# Shaping a nanobody against a MazG-like protein

The target is a protein from Bacillota containing a putative catalytic core domain of the MazG NTP pyrophosphohydrolases. The sequence used may represent just one domain.

Target sequence: MSNMCKIREMNLETAKYYGYEAQSNQLVEECAELIQAVNKYRRVETGLGQPVAEDKKAIARDNLVEEIADVELMLEQVKYLLQIPEDELLAVKTFKVNRTRERMENSK

Starting binder, a 121-residue nanobody: QVQLVESGGGLVQAGGSLRLSCAASGFTVSSYNMRWYRQAPGKEREWVAAIYPKDGLTYYADSVKGRFTISRDNAKNTVYLQMNSLKPEDTAVYYCNVQIISVSLQLYNYWGQGTQVTVSA

A model of the two together, with the target as the first chain:
């Protein structure tokens, strides 16, 4: 069993333990933290016109990675708890990606 | 009392067409994602198609895309699966499904009894 399969199994066991109400609320919290992390990273990348130390940039980047992982784990749990068929989700994503590509082509 | 009743299954030759119906009661079909699943002998139940409330957007599994069409008739509170260009691989029991989340955030899955579709070579 791959390491990713093992992590997924443990993550879904957590979802089963806490349930949809708790974990959907946790997803909202993690999304808010991701928003903050993205804003912080954008500010340190631009420096708002001022030099920013490389260690501050690295810390902001590392924190962004952590919040991305948190949101990904929570999305996995909520999709499971809502019993969304993976093939259905793929079909929805495929439709949206194709629509975006059509818009890109039409703007040329 | 949510209830789903499938009908319209039968025996059909490869290349033929069939239309399945799912009569719903206890909820309004236009307010929920409505889904078709199928289960062939010895296989796991697999998702086939969905119709969403927003603008009636429809989605399909790759194996049926271009051949199957999901639709609904809100006046009859009924969902359909039009199956064209049928193949022996489409042989399965077909199930209608709805998921309803209560105000207490509990997920309820409702299934019909299923209708058999058999496609002969």
């Amino acid at each position: 069993m791959s390491n990713m399969c093992k992590i997924r199994e443990m993550n879904l066991e957590t979802a089963k333990y806490y349930g949809y109400e708790a974990q959907s609320n946790q997803l909202v919290e993690e999304c808010a933290e991701l928003i903050q992390a993205v804003n912080k990273y954008r500010r340190v990348e631009t420096g708002l016109g001022q030099p920013v130390a490389e260690d501050k940039k690295a810390i902001a980047r590392d924190n962004l990675v952590e919040e991305i992982a948190d949101v990904e784990l929570m999305l996995e749990q909520v999709k499971y708890l809502l019993q969304i068929p993976e093939d259905e989700l793929l079909a929805v994503k495929t439709f949206k990606v194709n629509r975006t590509r059509e818009r890109m082509e039409n703007s040329k | 009392q949510v209830q789903l009743v499938e009908s319209g299954g039968g025996l059909v030759q490869a290349g033929g067409s069939l239309r399945l119906s799912c009569a719903a009661s206890g909820f309004t079909v236009s307010s929920y994602n409505m889904r078709w699943y199928r289960q062939a002998p010895g296989k796991e139940r697999e998702w086939v198609a969905a119709i969403y409330p927003k603008d009636g957007l429809t989605y399909y599994a790759d194996s049926v895309k271009g051949r199957f069409t999901i639709s609904r008739d809100n006046a009859k509170n009924t969902v359909y699966l039009q199956m064209n260009s049928l193949k022996p691989e489409d042989t399965a029991v077909y199930y209608c499904n709805v998921q309803i989340i209560s105000v207490s955030l509990q997920l309820y899955n409702y299934w019909g009894q299923g209708t058999q579709v058999t496609v002969s070579a």

The site on the target is mostly helical, comprising Y20, E21, L81, L82, D87, E88, A91, V92, F95 and R99, with Q83 and P85 in a loop. Numbering is sequential along each chain, without an antibody scheme.

All structures and outcomes here are computed predictions, plausible but untested by experiment. Each variant makes substitutions in the incumbent, the best binder so far, and is compared with it.

## R35→Y

Problem: The binder's R35, in CDR1, lies against target E88 and forms a salt bridge with it. What happens with tyrosine here?

Solution: The modelled interface deteriorates, and arginine stays. Y35 touches E88 and hydrogen-bonds to it, but a neutral hydroxyl probably cannot replace the charge pairing. The binder's W47 also loses its hydrogen bond to E88, and contacts with target Q83 thin out.

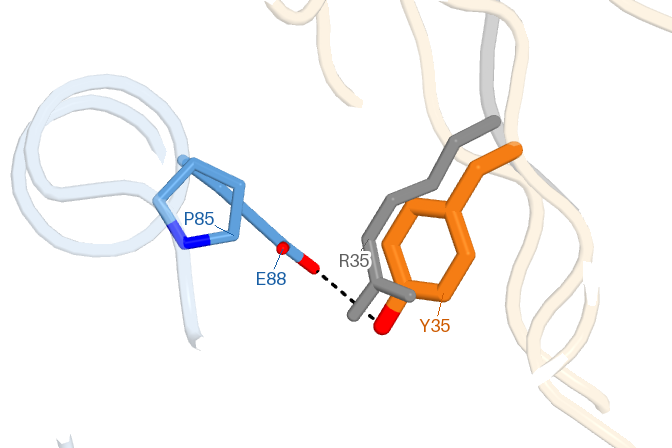
R35→Y beside target P85 and E88, with the old side chain gray, the new one orange and target residues blue. The close-ups each come from a single predicted structure, whose polar contacts are dashed; the discussion ignores those that don't recur across predictions.

## A50→R

Problem: The binder's A50, in CDR2, only grazes target E88. How does arginine fare in its place?

Solution: It is expected to hurt badly, and the model finds no reliable binding arrangement. Although the charge complements E88, there may be too little room for a long side chain. Alanine remains.

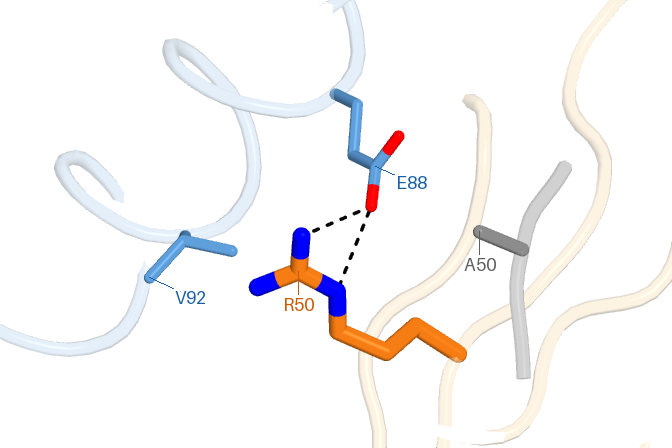
A50→R with target E88 and V92.

## L57→Y

Problem: In CDR2, the binder's L57 makes marginal contact with target F95. What does tyrosine change?

Solution: The modelled interface is about as good as before, so the incumbent stands. Y57 does rest against F95, but this extra aromatic contact seems to count for little.

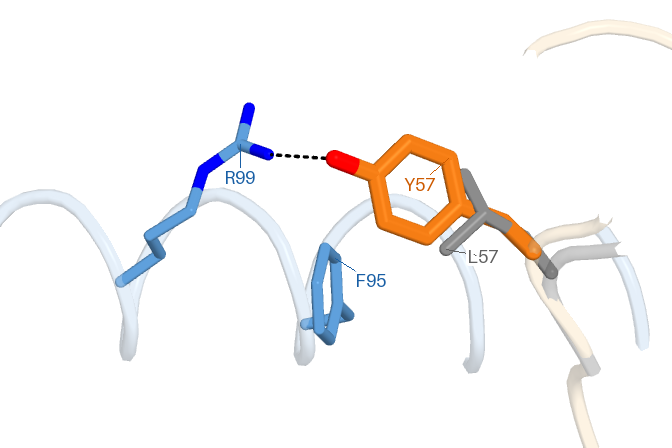
L57→Y with target F95 and R99.

## Y52→L

Problem: The binder's Y52, in CDR2, leans on target E88 and hydrogen-bonds to it. What follows from substituting leucine?

Solution: The modelled interface deteriorates sharply, leaving the binder without a dependable placement. Leucine offers only hydrocarbon to the carboxylate, which suggests that this position needs a hydrogen-bond donor. The variant is dropped.

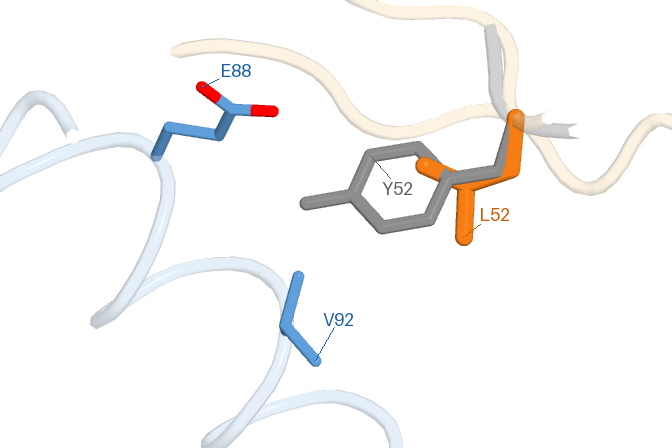
Y52→L with target E88 and V92.

## Y59→F

Problem: The binder's Y59, also in CDR2, covers target A91, V92 and F95. What is the effect of removing its hydroxyl?

Solution: Little change is predicted, and tyrosine is retained. F59 covers the same nonpolar patch, so the ring appears to do the work. Nearby, binder Y52 gains contact with target V92 and binder L57 with F95, while binder W47 leaves A91.

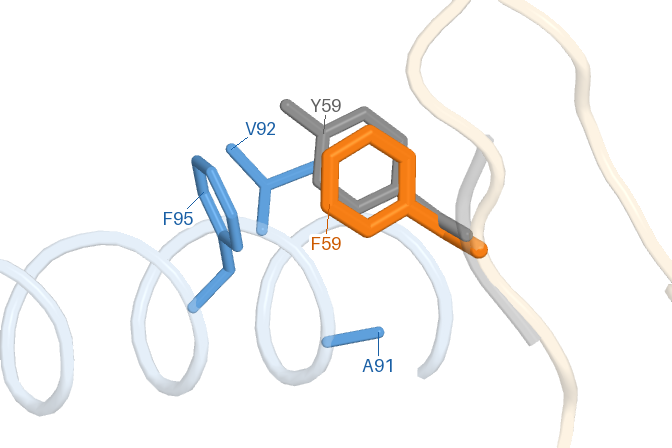
Y59→F with target A91, V92 and F95.

## Y52→H

Problem: Binder Y52 meets target E88 through both its bulk and a hydrogen bond. How does histidine compare?

Solution: The modelled interface improves, and this variant becomes the incumbent. H52 keeps the hydrogen bond without pressing against E88. The binder's N33 now bonds to E88 too, and its L57 reaches target F95, although hydrogen bonds from binder W47 to E88 and from binder Q99 to the target's Q83 backbone disappear. A smaller polar ring may let the donors gather more comfortably around the carboxylate.

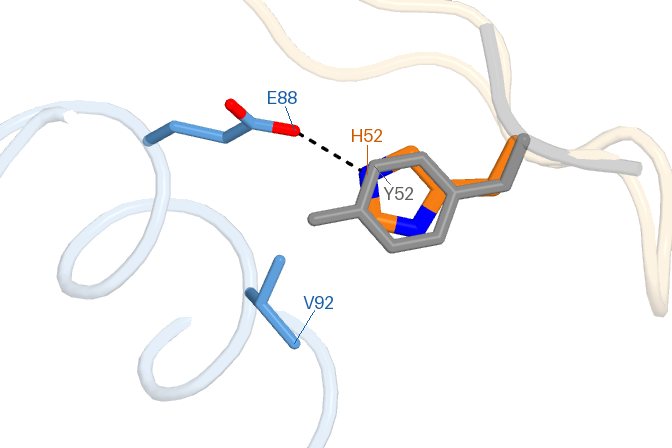
Y52→H with target E88 and V92.

## N33→K

Problem: The binder's N33, in CDR1, hydrogen-bonds to target E88. What does a positively charged lysine do here?

Solution: This substitution is expected to hurt and is not kept. K33 forms a salt bridge with E88, but binder H52 loses its hydrogen bond there and binder R35 comes away from target P85. The longer, charged side chain probably disturbs neighbors that already serve E88 well.

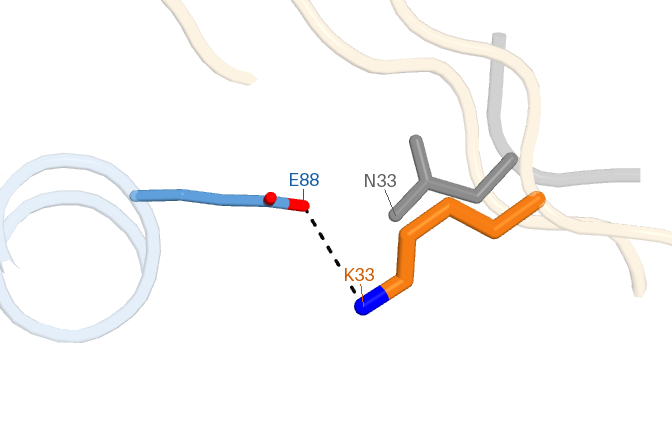
N33→K with target E88.

## R35→W and Y59→F

Problem: Binder R35 touches target P85 and pairs with E88, while binder Y59 covers target A91, V92 and F95. What if they become tryptophan and phenylalanine?

Solution: The modelled interface deteriorates greatly, with no convincing docking, and the pair is discarded. Y59→F was neutral alone in the starting design, so suspicion falls on tryptophan, which adds bulk and removes the salt bridge.

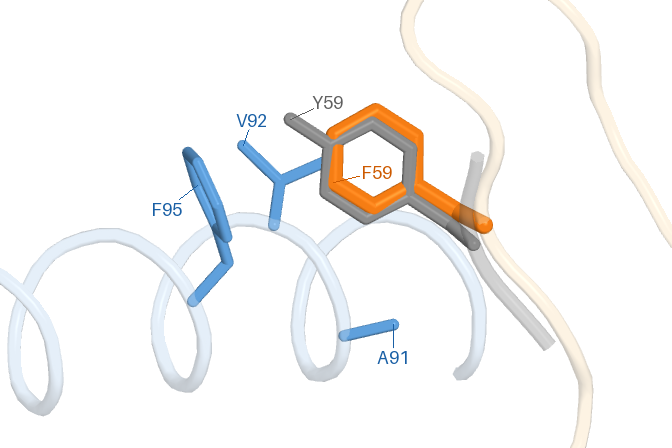
The Y59→F substitution of this pair, with target A91, V92 and F95.

## I101→G and L107→Y

Problem: In CDR3, binder I101 brushes target L82, and binder L107 rests on L82 and Q83. How do glycine and tyrosine perform there?

Solution: Together they are expected to hurt severely, so neither is kept. G101 has no consistent target contact, Y107 lies against target Y20 and L82, and the binder's framework Y37 loses target P85. Glycine may loosen the loop, or tyrosine may displace it, and this variant cannot separate the two.

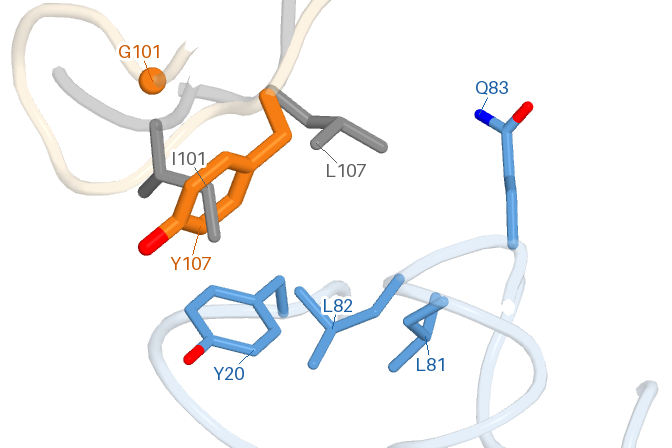
L107→Y and I101→G with target Y20, L81, L82 and Q83.

## Y59→F and I101→V

Problem: Binder Y59 spans target A91, V92 and F95, and binder I101 lightly meets target L82. What comes of trimming them to phenylalanine and valine?

Solution: The modelled interface holds roughly level, and the incumbent stays. F59 preserves its contacts, while V101 skims target Y20 and L82. Both substitutions conserve the general shape of the side chain, which may explain the tolerance.

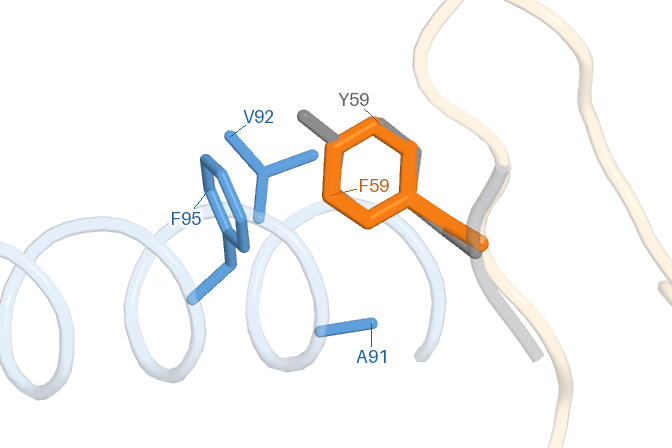
The Y59→F substitution of this pair, with target A91, V92 and F95.

## L57→R and Q99→F

Problem: Binder L57 touches target F95, and binder Q99, in CDR3, hydrogen-bonds to the backbone of target L82. What happens with arginine at 57 and phenylalanine at 99?

Solution: The pair is expected to help, and both substitutions pass into the new incumbent. Binder F99 lies against target L82 and Q83. Binder I101 settles onto L82, while binder L107 moves from L82 and Q83 to target Y20. R57 keeps contact with F95 but brings its charge near the target's positive R99.

Better nonpolar coverage around L82 is a plausible explanation, but neither substitution is tested alone, so neither can take the credit.

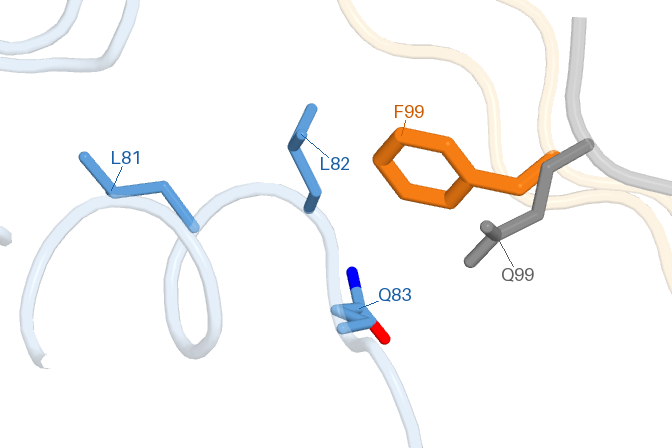
The binder's Q99→F substitution, with target L81, L82 and Q83.

## R57→K and Y59→E

Problem: Binder R57 sits on target F95 near target R99, and binder Y59 covers target A91, V92 and F95. How do lysine and glutamate fare, respectively?

Solution: The modelled interface deteriorates drastically, and no trustworthy complex emerges. Glutamate replaces a ring with a charge over a nonpolar patch, a likely cost, though lysine may contribute. Both are rejected.

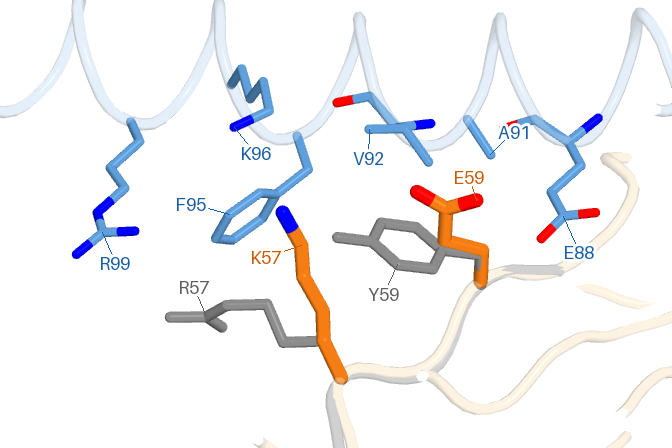
Y59→E and R57→K laid onto the earlier design's pose, with target E88, A91, V92, F95, K96 and R99.

## L105→F

Problem: The binder's L105, in CDR3, lies against target Y20 and E21. What difference does phenylalanine make?

Solution: Hardly any is predicted, and leucine stays. F105 meets the same residues, suggesting that this position accepts either hydrophobic shape.

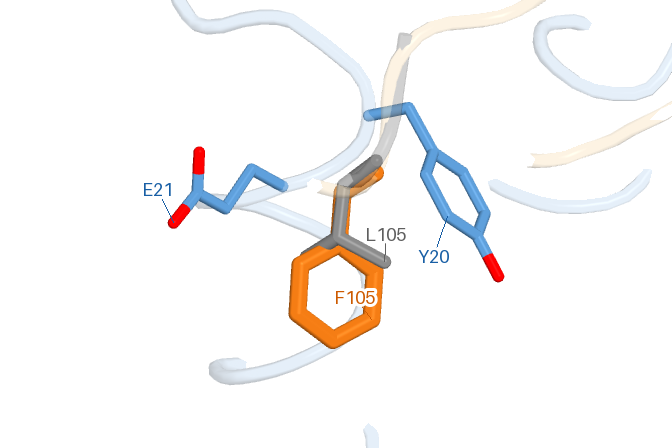
L105→F with target Y20 and E21.

## R35→E

Problem: Binder R35 contacts target P85 and forms the salt bridge to E88. What does reversing its charge do?

Solution: Glutamate is expected to hurt greatly and is rejected. The model no longer places the binder with any certainty, probably because an attraction to E88 has become a repulsion. Every replacement tried at 35 removes the positive charge, and each of those variants does worse.

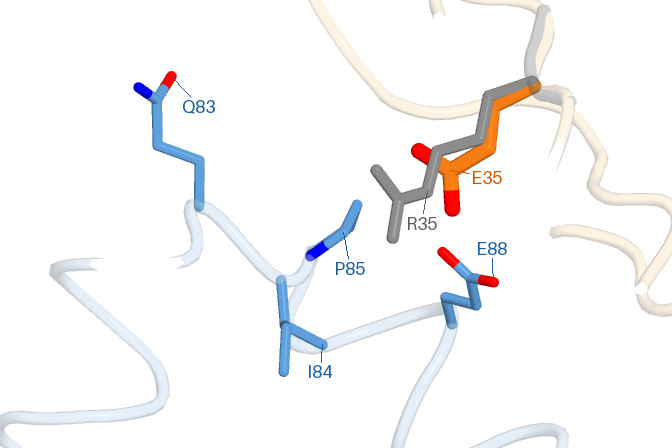
R35→E laid onto the earlier design's pose, with target Q83, I84, P85 and E88.

## F99→W and N109→H

Problem: In CDR3, binder F99 rests on target L82 and Q83, and binder N109 hydrogen-bonds to Q83. What if they become tryptophan and histidine?

Solution: The modelled interface deteriorates markedly, with no well-defined fit, so the incumbent stands. Both replacements are larger and may crowd the target around Q83, but their separate effects are unknown.

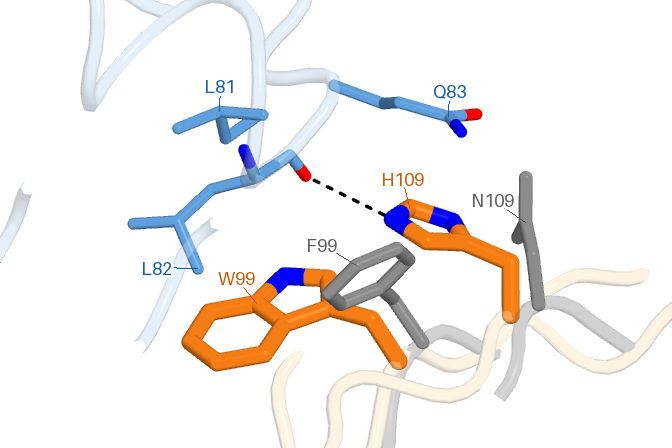
The binder's F99→W and N109→H, with target L81, L82 and Q83.

## N33→Y and Y59→L

Problem: Binder N33 donates a hydrogen bond to target E88, and binder Y59 lies across target A91, V92 and F95. What results from tyrosine at 33 and leucine at 59?

Solution: The combination is expected to hurt heavily and is set aside. No credible binding mode is found. Tyrosine could crowd the groups around E88, leucine could cover the nonpolar patch less well than a flat ring, or both.

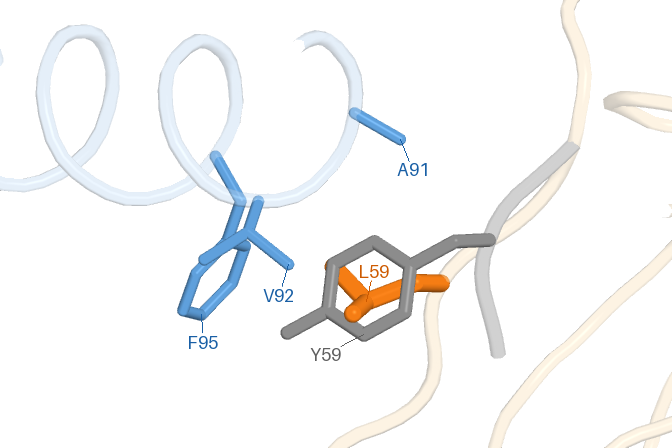
The Y59→L substitution of this pair, with target A91, V92 and F95.

## R57→K and L107→F

Problem: Binder R57 touches target F95 close to target R99, and binder L107 touches target Y20. How do lysine and phenylalanine compare with them?

Solution: The modelled interface deteriorates, and neither is adopted. K57 loses F95 yet remains near the like charge of target R99. F107 still meets Y20, but binder Y37 loses target P85. That last loss also accompanied the variant with tyrosine at 107, so a ring there may shift the binder, though neither variant isolates the effect.

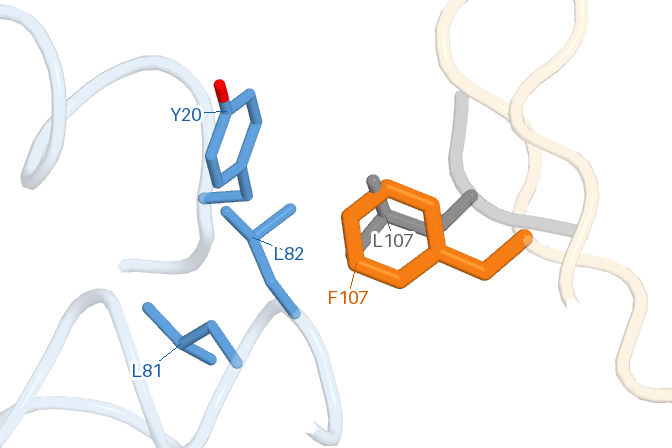
The L107→F substitution of this pair, with target Y20, L81 and L82.

## I101→F

Problem: Binder I101 now sits against both target Y20 and L82. What happens when it becomes phenylalanine?

Solution: The modelled interface deteriorates steeply, so isoleucine is kept. F101 retains Y20 but loses L82. A compact, branched side chain seems to fit between these target residues in a way that a rigid ring cannot.

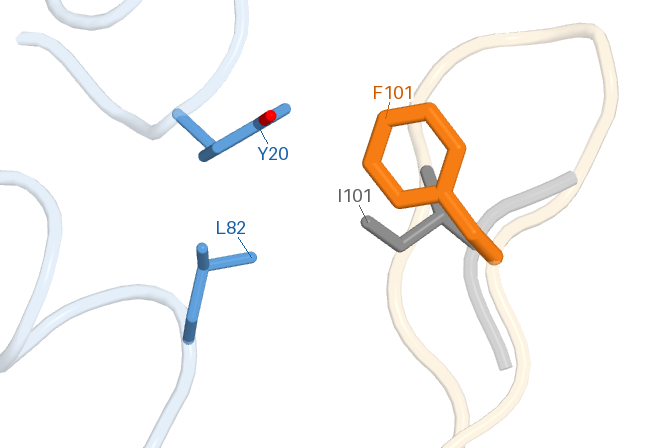
I101→F with target Y20 and L82.

## Y59→L and I101→Y

Problem: Binder Y59 covers target A91, V92 and F95, while binder I101 bridges target Y20 and L82. What do leucine at 59 and tyrosine at 101 produce?

Solution: The pair is expected to hurt substantially, with the binder's position left unresolved, and it is not kept. The result with phenylalanine makes a ring at 101 suspect. Leucine at 59 may add to the damage, but it is never tested alone.

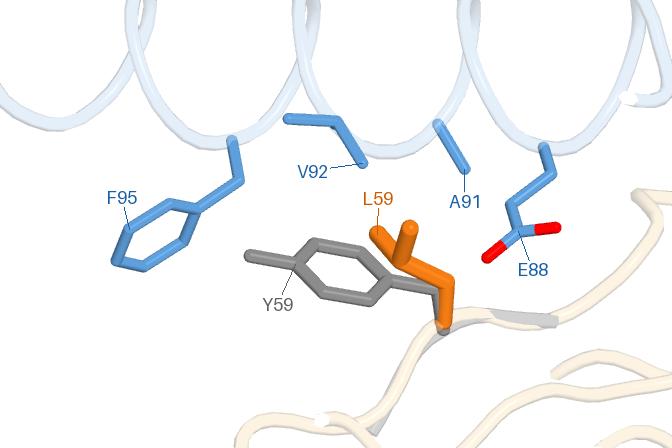
The Y59→L substitution laid onto the earlier design's pose, with target E88, A91, V92 and F95.

## The resulting design

The best design overall carries Y52→H, L57→R and Q99→F. Its modelled interface improves on the starting one and is predicted with moderate confidence.

Final sequence: QVQLVESGGGLVQAGGSLRLSCAASGFTVSSYNMRWYRQAPGKEREWVAAIHPKDGRTYYADSVKGRFTISRDNAKNTVYLQMNSLKPEDTAVYYCNVFIISVSLQLYNYWGQGTQVTVSA

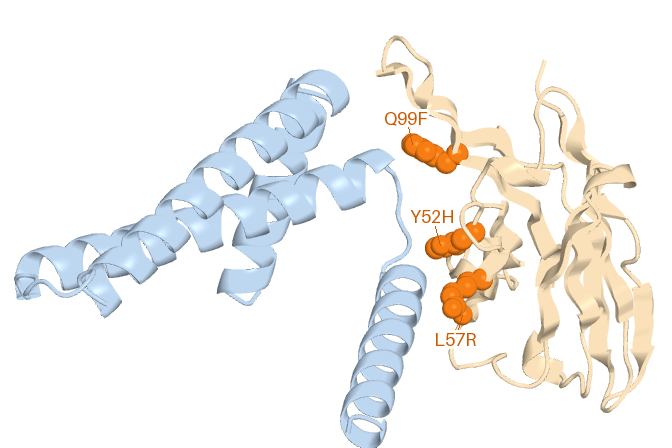
The whole final complex, with the target pale blue, the binder pale orange and side chains that differ from the start as orange spheres.

## What this target wants from a binder

Around target E88, the predictions favor arginine at binder position 35, supported by modestly sized hydrogen-bond donors, N33 and H52, and a small A50. Binder Y37 and W47 flank this group, both meeting target P85.

Over target A91, V92 and F95, they favor an aromatic ring at binder 59, with tyrosine and phenylalanine about equal. Binder 57 contacts F95 and tolerates leucine or tyrosine in the starting design, while arginine is supported only in company with binder F99.

Toward target Y20, L82 and Q83, the favored arrangement is a nonpolar CDR3 surface of F99, branched I101 and L107, with N109 hydrogen-bonding to Q83. Binder 105 accepts leucine or phenylalanine.

The predictions argue against removing or reversing the charge at binder 35, adding long cations at 33 or 50, and placing leucine at 52 or a ring at 101. On evidence from paired substitutions only, they also discourage losing the ring at 59, glycine at 101, rings at 107, and enlarging 99 and 109 together.